The site on the bacterial co-chaperonin GroES poses an electrostatic problem. It is crowded with aspartates and glutamates, with a few hydrophobic and basic residues among them, and an antibody that covers those carboxylates has to make up for the water they lose. Here an antibody Fv is edited against it, each variant being compared with the best design so far, the incumbent. All the structures and binding outcomes come from computation, and none has been measured.

The target sequence is: MKVRPLGSRLLIKPITEEKRTEGGIVLPDTAKEKPMKAEVIAVGNIEDSDIEINVGDKVIFSKYSGTEIKIEDEDYIIIDLDDILAKIED

The starting Fv is: VH: QVQLVESGPALVKPTQTLTLTCSFSGFSLSDDTLEDSWIRQPPGKALEWLALIKESGRKFYSSSLKTRLTISKDTSKSQVVLTMTNMDPVDTATYYCARLYRSEDEGGRLAQLWGRGTLVTVSS VL: QPVLTQPPSASGTPGQRVTISCSGSSSNFKDSRVSWYQQVPGTAPKLLIYGSDKRASGVPDRFSGSKSATSASLAISGLQSEDEADYYCAALILGPDSSRVFGGGTKLTVL

Co-folded model of the target and the binder:
Amino acid sequence: MKVRPLGSRLLIKPITEEKRTEGGIVLPDTAKEKPMKAEVIAVGNIEDSDIEINVGDKVIFSKYSGTEIKIEDEDYIIIDLDDILAKIED
Amino acid sequence: QVQLVESGPALVKPTQTLTLTCSFSGFSLSDDTLEDSWIRQPPGKALEWLALIKESGRKFYSSSLKTRLTISKDTSKSQVVLTMTNMDPVDTATYYCARLYRSEDEGGRLAQLWGRGTLVTVSS
Amino acid sequence: QPVLTQPPSASGTPGQRVTISCSGSSSNFKDSRVSWYQQVPGTAPKLLIYGSDKRASGVPDRFSGSKSATSASLAISGLQSEDEADYYCAALILGPDSSRVFGGGTKLTVL
């Protein structure tokens, strides 16, 4: 099953947080509204938008933004471009 | 066919709240509105973005003015309203509303319609 | 420092090509797409270019736009006397408070 977002929306896949280590300190979850990281999987009609986002880009978005969906047992989010806070550069 | 008309007071005293209304007419259900916005221009000076409201309902405000601005949209009245608090003489400007949309008649290109603007003078 | 910087003036003669630049001071400008507006004095602005390089409805193809990571350019080929106007760039700049900003404008004179 392939999903193509409609309008100015993106299909993103949340990036899993660093896993807990046996000998390390668990990172505290001190930010209830902590921004989330994701990879852009598909883009809708955003060629006319004010911000350039491409498939494969990594982005930061607000937690609880967009609509969660499950595709073949994997979790994805359909989100409006306006809810993207930043692009991540390596 | 399509029109935008700004309405509101031409004269406002310092500290008062300005309310401007943009009325839209002639747009059909087939028009794909992307955003409605307010822009101002002090006499002889550059354009300054104030606020916008996207089709999604998401709002953006000028970072320097955001504590003074509120934008809202009433689709049943075909109106977009800007409220600006604590007016000062430096806020004297022509205020424009504008609509960005995609018209099917233009092969999917975007178009933007502006009102003629309304001069607001802030003077004691 | 202005967020978007344009030269205050530009000039050309009929038939020539003129470019107007728009420089972004923010590192996030690389992710912005730029729009361009024409304003004949005494009238409302008109959208020329959106998405950095797309012409708005009704805009002649002698107007074109381009963008790099730090700057954008409006080009007018086949310059005509009616092109004498003020030209503004605009962009949405991502940040803690994302904001849309205009450049200071460029007055184009057709000699």
């Amino acid at each position: 099953m392939k999903v193509r977002p409609l309008g100015s929306r993106l299909l993103i896949k949340p990036i899993t947080e660093e896993k807990r280590t046996e000998g390390g300190i668990v990172l505290p979850d001190t930010a209830k509204e902590k921004p989330m990281k994701a990879e852009v999987i598909a883009v809708g009609n955003i060629e006319d938008s004010d911000i350039e986002i491409n498939v494969g880009d990594k982005v930061i978005f607000s937690k609880y933004s967009g609509t969660e969906i499950k595709i073949e047992d994997e979790d994805y989010i359909i989100i409006d471009l306006d809810d993207i806070l930043a692009k991540i550069e390596d | 066919q399509v029109q935008l008309v700004e309405s509101g007071p031409a004269l406002v005293k310092p500290t008062q709240t300005l309310t401007l209304t943009c009325s839209f007419s002639g747009f059909s259900l087939s028009d794909d509105t992307l955003e409605d916005s307010w822009i101002r221009q002090p006499p002889g000076k550059a354009l300054e973005w104030l606020a916008l409201i996207k089709e999604s309902g998401r709002k953006f405000y000028s970072s320097s003015l955001k504590t003074r601005l509120t934008i809202s949209k009433d689709t049943s009245k075909s109106q977009v309203v800007l409220t600006m608090t604590n007016m000062d003489p430096v806020d004297t400007a022509t205020y424009y509303c504008a609509r960005l949309y995609r018209s099917e008649d233009e092969g999917g290109r975007l178009a933007q319609l502006w009102g003629r603007g309304t001069l607001v003078t802030v003077s004691s | 420092q202005p967020v978007l910087t344009q030269p205050p003036s530009a000039s050309g003669t009929p038939g020539q090509r003129v470019t107007i630049s728009c420089s972004g001071s923010s590192s996030n400008f690389k992710d912005s797409r730029v729009s361009w507006y024409q304003q004949v004095p005494g009238t409302a602005p008109k959208l020329l270019i959106y998405g950095s390089d797309k012409r708005a409805s009704g805009v002649p193809d002698r107007f074109s736009g381009s963008k790099s990571a730090t700057s954008a350019s409006l080009a007018i080929s086949g310059l005509q006397s009616e092109d004498e106007a003020d030209y503004y760039c605009a962009a949405l700049i991502l940040g803690p408070d994302s904001s849309r900003v205009f450049g200071g404008g460029t007055k184009l004179t057709v000699l």

Numbering is sequential along each chain and follows no antibody scheme. Antibody residues are marked heavy or light, and all others belong to GroES.

In the starting model, the heavy chain reaches the short helix carrying Asp82 and Asp83 through heavy Lys54, Arg58 and Phe60. Light Arg33 lies along the acidic loop from Ile46 to Glu52, hydrogen bonding to its backbone, while light Lys30 and Asp31 pair with Glu89 and Lys87, respectively.

Light Asp31 to His, in CDR-L1, leaves the predicted ranking essentially unchanged. The salt bridge to Lys87 goes and a hydrogen bond to Glu89 appears, while the contact with Lys87 and the main-chain hydrogen bond to Glu52 remain. One polar interaction may simply substitute for another, and the starting design stays the incumbent.

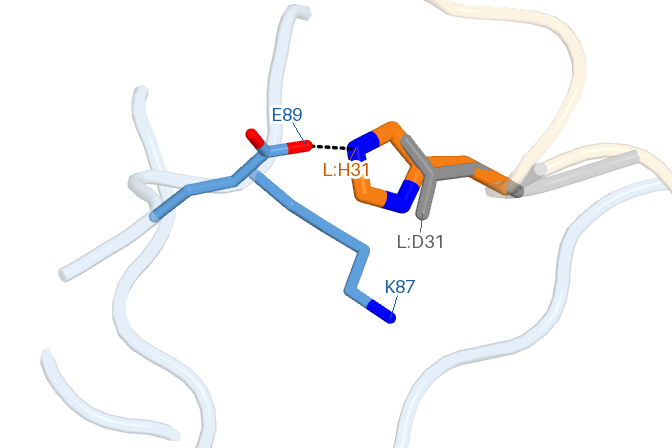
Light Asp31 to His beside Lys87 and Glu89, with the old side chain in gray, the new one in orange and target residues in blue. In every panel, a dashed line is a polar contact in that particular model; a bond that most other predictions lack is treated as absent in the text.

Light Ser32 to Ile together with light Tyr50 to Phe is predicted to destabilize the complex. Originally light Ser32 grazes Asp50 and Ile51, and light Tyr50, a framework residue, rests against Asp48. The variant cannot be placed reliably, so there are no new contacts to read. Both edits remove a hydroxyl near a carboxylate, which could be costly, but neither can be blamed individually. The pair is dropped.

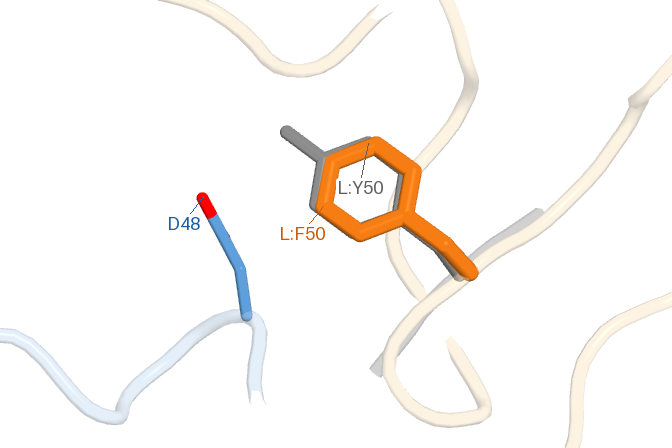
Light Tyr50 to Phe, shown with Asp48.

With light Asp31 to Leu, the calculation finds little difference, and the incumbent stands. Leucine keeps the main-chain bond to Glu52 and still lies against Lys87, but offers nothing polar in place of the salt bridge. Taken with the histidine result, this suggests that the backbone matters more here than the ion pair.

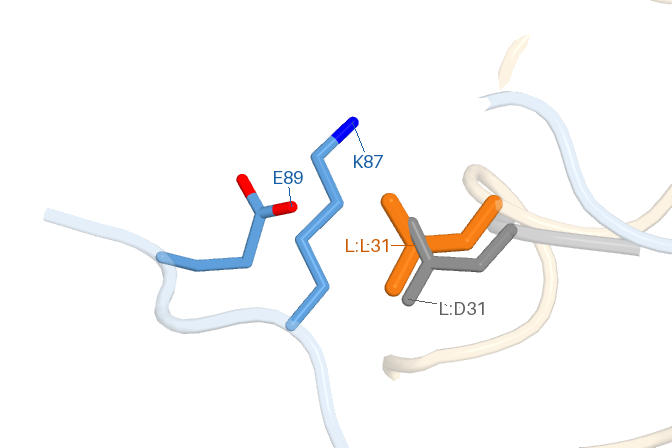
Light Asp31 to Leu, shown with Lys87 and Glu89.

Heavy Arg102 to Asp, combined with light Arg100 to Lys, is computed to be about neutral. In CDR-H3, the salt bridge from heavy Arg102 to Asp48 disappears, and the aspartate finds no lasting partner. In CDR-L3, the bridge from light Arg100 to Asp50 fades to a marginal lysine contact. These ion pairs apparently contribute little net stability in this design, perhaps because water serves the charges about as well. Neither edit is kept.

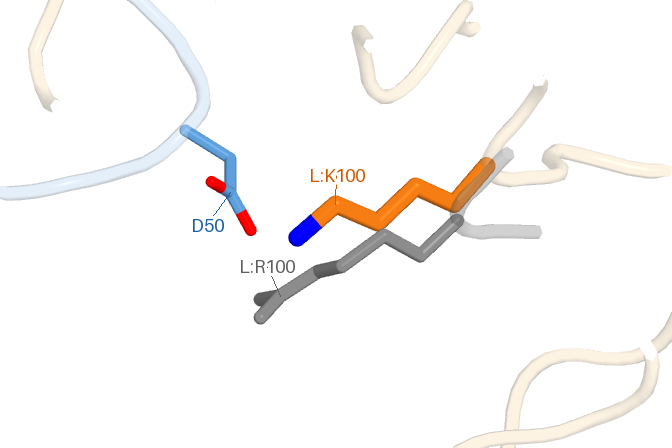
Light Arg100 to Lys, shown with Asp50.

A large predicted loss follows from heavy Ser56 to Glu with light Ser32 to Arg. Both serines sit at the edge of contact, the heavy one near Asp80 and Asp82, the light one near Asp50 and Ile51, and the model finds no dependable binding mode once they are replaced. Glutamate could be repelled by the aspartates, or arginine could be too bulky for its place. Both variants that enlarge light Ser32 rank lower, although each carries a second edit. The incumbent is retained.

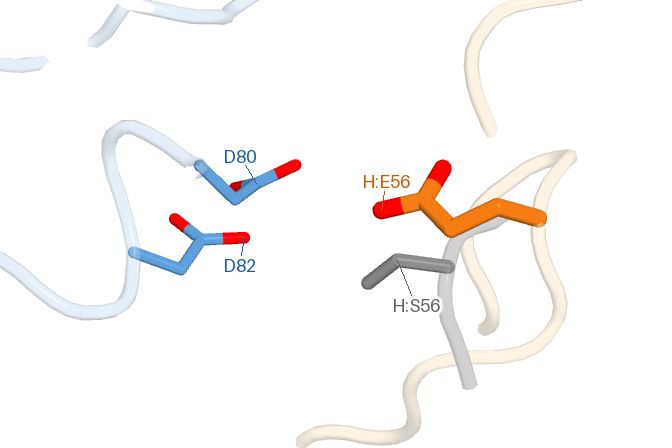
Heavy Ser56 to Glu, shown with Asp80 and Asp82.

Heavy Arg58 to Asn, in CDR-H2, ranks level with the incumbent and is not adopted. The arginine lies against Asp82, hydrogen bonds to its backbone and forms a salt bridge with Asp83, whereas the shorter, neutral asparagine only brushes Asp82. The contacts do not explain why giving up so much costs so little.

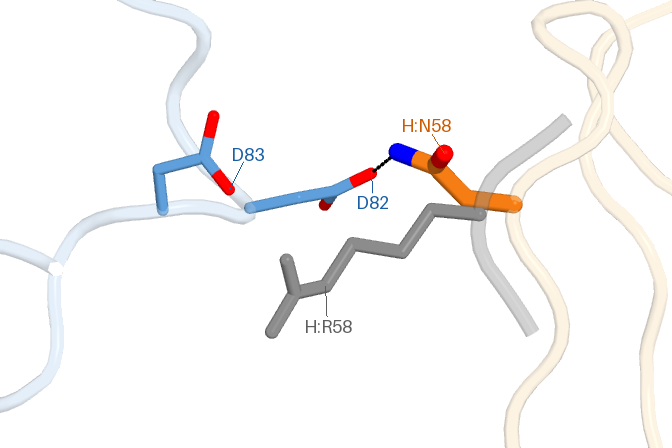
Heavy Arg58 to Asn, shown with Asp82 and Asp83.

Light Lys54 to Arg, in CDR-L2, brings neither a predicted gain nor a loss. Both side chains lie against Glu47, and arginine adds a salt bridge to Asp48. The charge is the same either way, and the extra ion pair seems to buy little, so lysine stays.

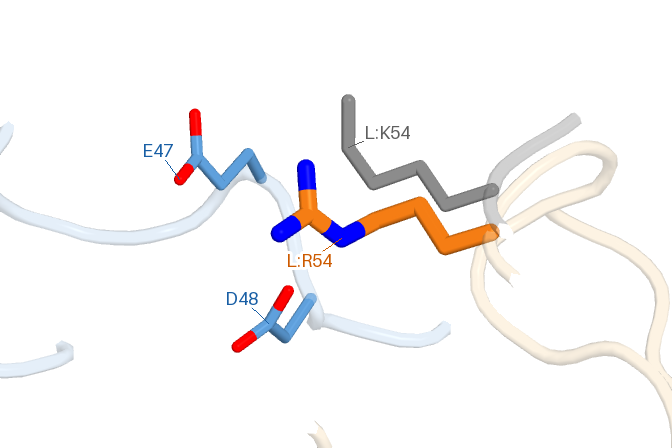
Light Lys54 to Arg, shown with Glu47 and Asp48.

For heavy Leu110 to Ile, in CDR-H3, the calculation has no clear preference. Either isomer makes only glancing contact with Asp48, so moving the branch point changes little that the target encounters. The starting design remains the incumbent.

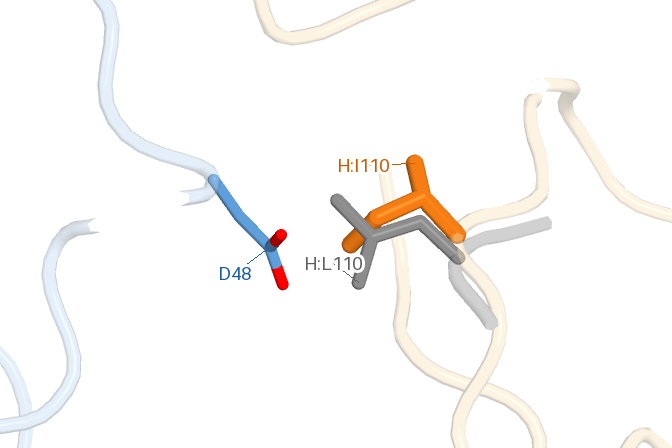
Heavy Leu110 to Ile, shown with Asp48.

Heavy Ser56 to Asn is predicted to stabilize the complex, and this variant becomes the incumbent. Serine is marginally in contact with Asp80 and Asp82, and asparagine just as marginally with Asp80 alone, while elsewhere light Lys54 gains a salt bridge to Asp48. A neutral amide can donate hydrogen bonds to carboxylates without adding negative charge, which makes it a plausible fit, but these contacts do not establish the cause of the gain.

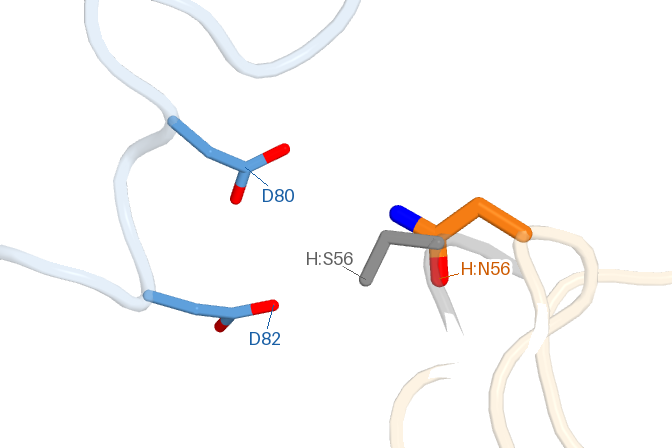
Heavy Ser56 to Asn, shown with Asp80 and Asp82.

Heavy Phe60 to Tyr is disfavored by the calculation and is discarded. The ring still rests on Asp82, and the added hydroxyl forms a hydrogen bond with it. On contacts alone, that would look like an improvement. Possibly a hydroxyl at the end of a rigid ring can be accommodated only with some strain.

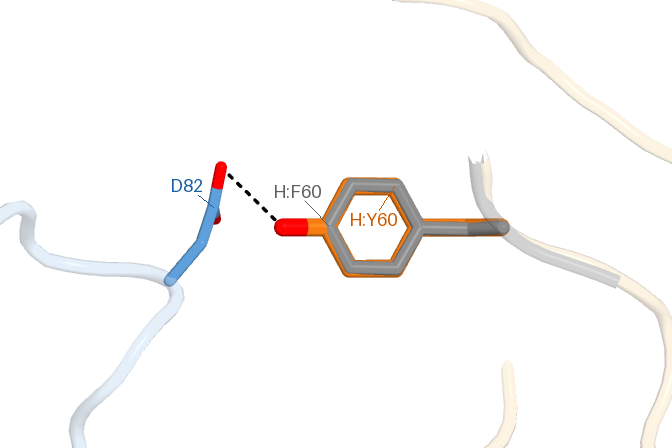
Heavy Phe60 to Tyr, shown with Asp82.

Light Leu92 to Arg, in CDR-L3, is computed to be favorable and is carried forward. Leucine touches only Asp50 and Ile51. Arginine keeps those contacts, reaches across to Asp82, forms salt bridges with Asp50 and Asp82, and hydrogen bonds to the backbone of Leu81, Asp82 and Ile84. The likely advantage is that its aliphatic stem stands in for leucine while its guanidinium meets both carboxylates and carbonyls at the end of the helix.

The surroundings adjust as well. Heavy Lys54 eases away from Asp82 and gains a hydrogen bond to Ser8 and a salt bridge to Asp80, heavy Glu55 pairs with Arg9, and light Lys30 loses its close packing with Glu89.

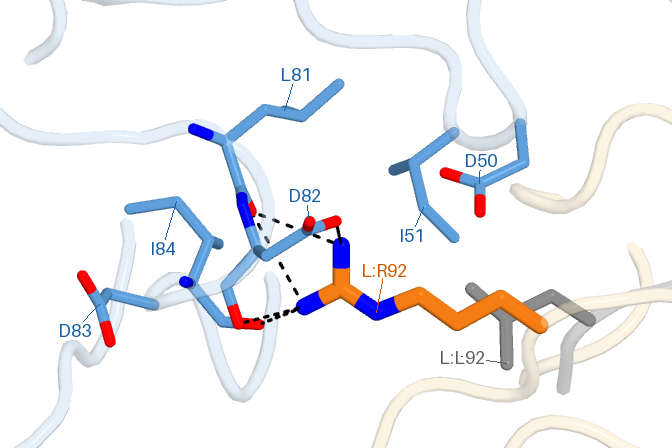
Light Leu92 to Arg, shown with Asp50, Ile51, Leu81, Asp82, Asp83 and Ile84.

Light Gly51 to Arg, in CDR-L2, ranks lower and is not kept. Glycine only skirts Asp48 and Ser49, whereas arginine presses against Glu47 and Asp48 and engages Glu47 through both a salt bridge and a backbone hydrogen bond. Heavy Asn56 gains a hydrogen bond to Asp80 and light Lys30 settles back against Glu89, but the links from heavy Lys54 to Ser8 and Asp80 and from heavy Glu55 to Arg9 are lost. The added bulk may shift the whole Fv, trading a local gain for a distant loss.

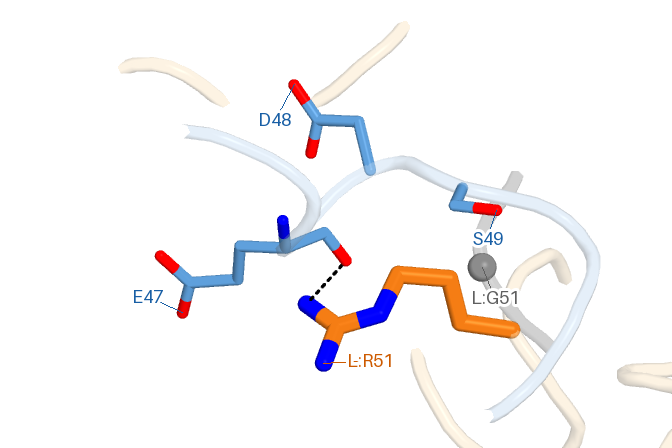
Light Gly51 to Arg, shown with Glu47, Asp48 and Ser49.

Heavy Phe60 to Leu with light Asp31 to Arg is predicted to destabilize the complex severely, so the incumbent holds. Phenylalanine now covers Asp82 and Asp83, while leucine scarcely reaches Asp82. The arginine keeps the main-chain bond to Glu52 and forms salt bridges with Asp57 and Glu89, but puts a positive charge against Lys87, formerly the aspartate's partner. The heavy-chain links to Ser8, Asp80 and Arg9 are again lost. Repulsion, poorer packing or both could be responsible.

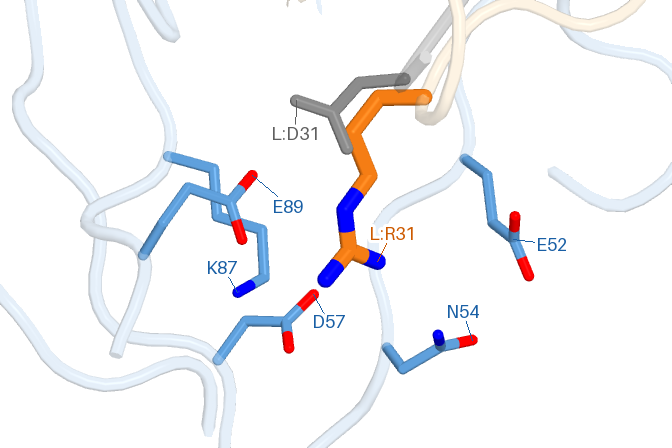
Light Asp31 to Arg, shown with Glu52, Asn54, Asp57, Lys87 and Glu89.

Light Tyr50 to Arg makes no appreciable difference to the prediction, and tyrosine is retained. Arginine lies against Asp48 as the ring does, without forming a salt bridge. Heavy Arg102 picks up a hydrogen bond to the Asn45 backbone, while contacts lapse between heavy Lys54 and Ser8, heavy Phe60 and Asp83, and light Lys54 and the Glu47 backbone. An aromatic ring appears unnecessary here, and a positive charge brings no evident benefit.

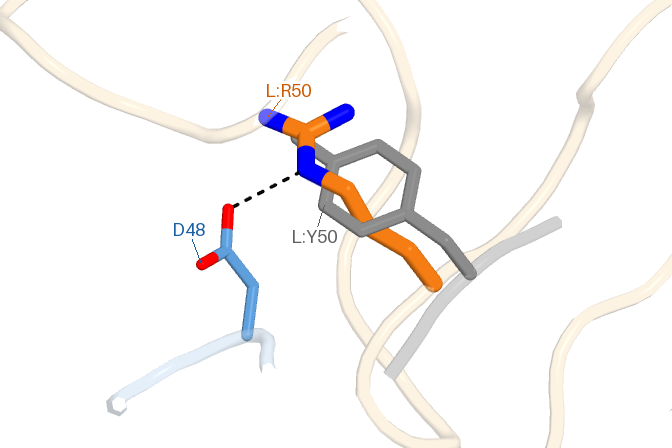
Light Tyr50 to Arg, shown with Asp48.

Heavy Arg58 to Lys with heavy Phe60 to Ser gives a predicted gain, and both edits enter the incumbent. Lysine preserves the salt bridge to Asp83 and adds contact with Asp80. Serine replaces the ring over Asp82 and Asp83 with a hydrogen bond to Asp82. Heavy Asn56 also bonds to Asp80, although heavy Glu55 loses Arg9. Tyrosine at heavy position 60 also bonds to Asp82 yet ranks lower, so that bond alone is an unlikely explanation. Smaller polar side chains may let CDR-H2 settle onto the aspartates, but the credit belongs to the pair.

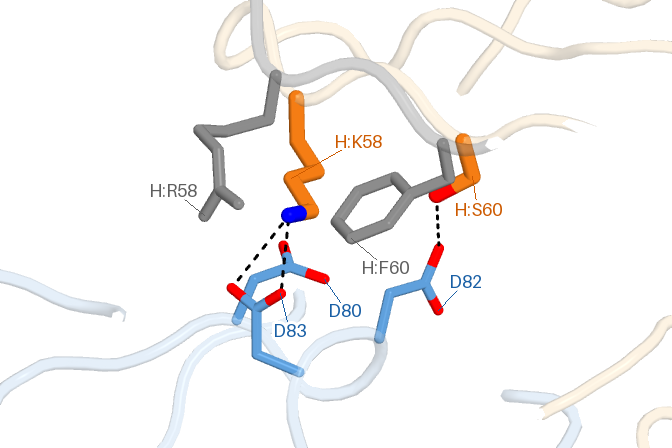
Heavy Arg58 to Lys and heavy Phe60 to Ser, shown with Asp80, Asp82 and Asp83.

Heavy Leu34 to Pro, in CDR-H1, is favored by the calculation and is kept. Neither residue makes sustained contact with GroES, so the interface offers no direct explanation. Proline restricts the backbone and might steady the loop or its neighbors, but that is conjecture.

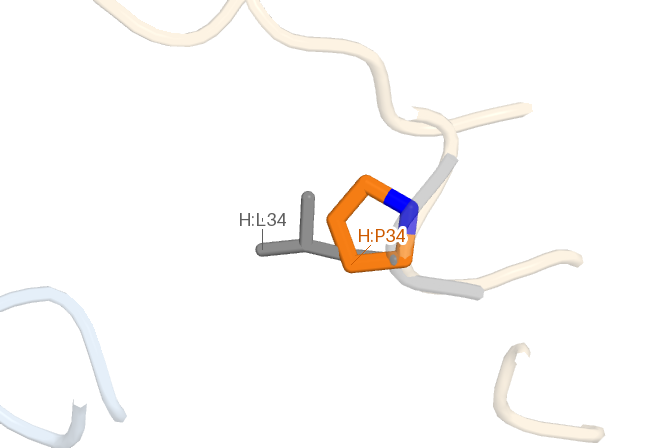
Heavy Leu34 to Pro, with no target residue near enough to be drawn.

That variant is the best overall. It carries heavy Leu34 to Pro, Ser56 to Asn, Arg58 to Lys and Phe60 to Ser, plus light Leu92 to Arg. It ranks far higher than the start in the calculation, and its interface is predicted with confidence.

Its sequence is: VH: QVQLVESGPALVKPTQTLTLTCSFSGFSLSDDTPEDSWIRQPPGKALEWLALIKENGKKSYSSSLKTRLTISKDTSKSQVVLTMTNMDPVDTATYYCARLYRSEDEGGRLAQLWGRGTLVTVSS VL: QPVLTQPPSASGTPGQRVTISCSGSSSNFKDSRVSWYQQVPGTAPKLLIYGSDKRASGVPDRFSGSKSATSASLAISGLQSEDEADYYCAARILGPDSSRVFGGGTKLTVL

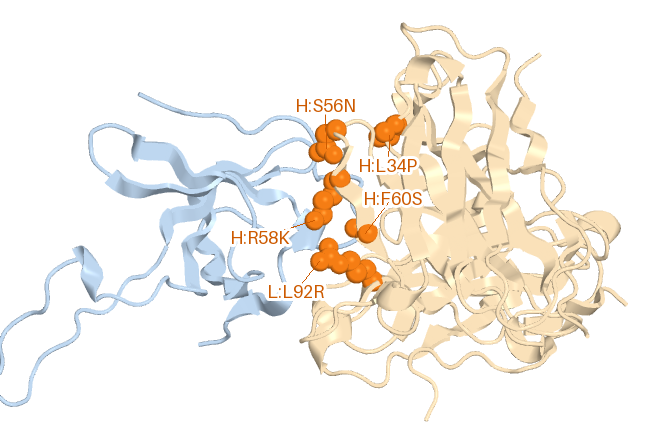
The whole final complex, with GroES in pale blue, the Fv in pale orange and side chains that differ from the start as orange spheres.

What the predictions favor against this target is positive charge placed where it also packs and hydrogen bonds. The clearest case is arginine at light 92, which in the final model spans Asp50, Ile51 and Asp82 and bonds to the backbone around the helix. Facing Asp80, Asp82 and Asp83, they favor a basic and polar CDR-H2, with lysines at heavy 54 and 58, asparagine at heavy 56 and serine at heavy 60. Behind the interface, they prefer proline at heavy 34.

The modelled interface also rests on residues that no variant tests. Light Arg33 grips the acidic loop, light Lys30 pairs with Glu89, light Leu94 supplies a hydrophobic side chain for Ile51, Leu85 and Ala86, and light Gly95 bonds to the Leu85 backbone. Light 31 tolerates histidine or leucine while keeping its main-chain bond to Glu52, and the positions around Asp48 are mostly forgiving.

The predictions argue against arginine at light 51 and tyrosine at heavy 60. On the weaker evidence of paired edits, they also discourage bulk at light 32, phenylalanine at light 50, an acid at heavy 56, leucine at heavy 60 and a positive charge at light 31 beside Lys87. Acidic as this surface is, an extra salt bridge is not by itself enough for a predicted gain.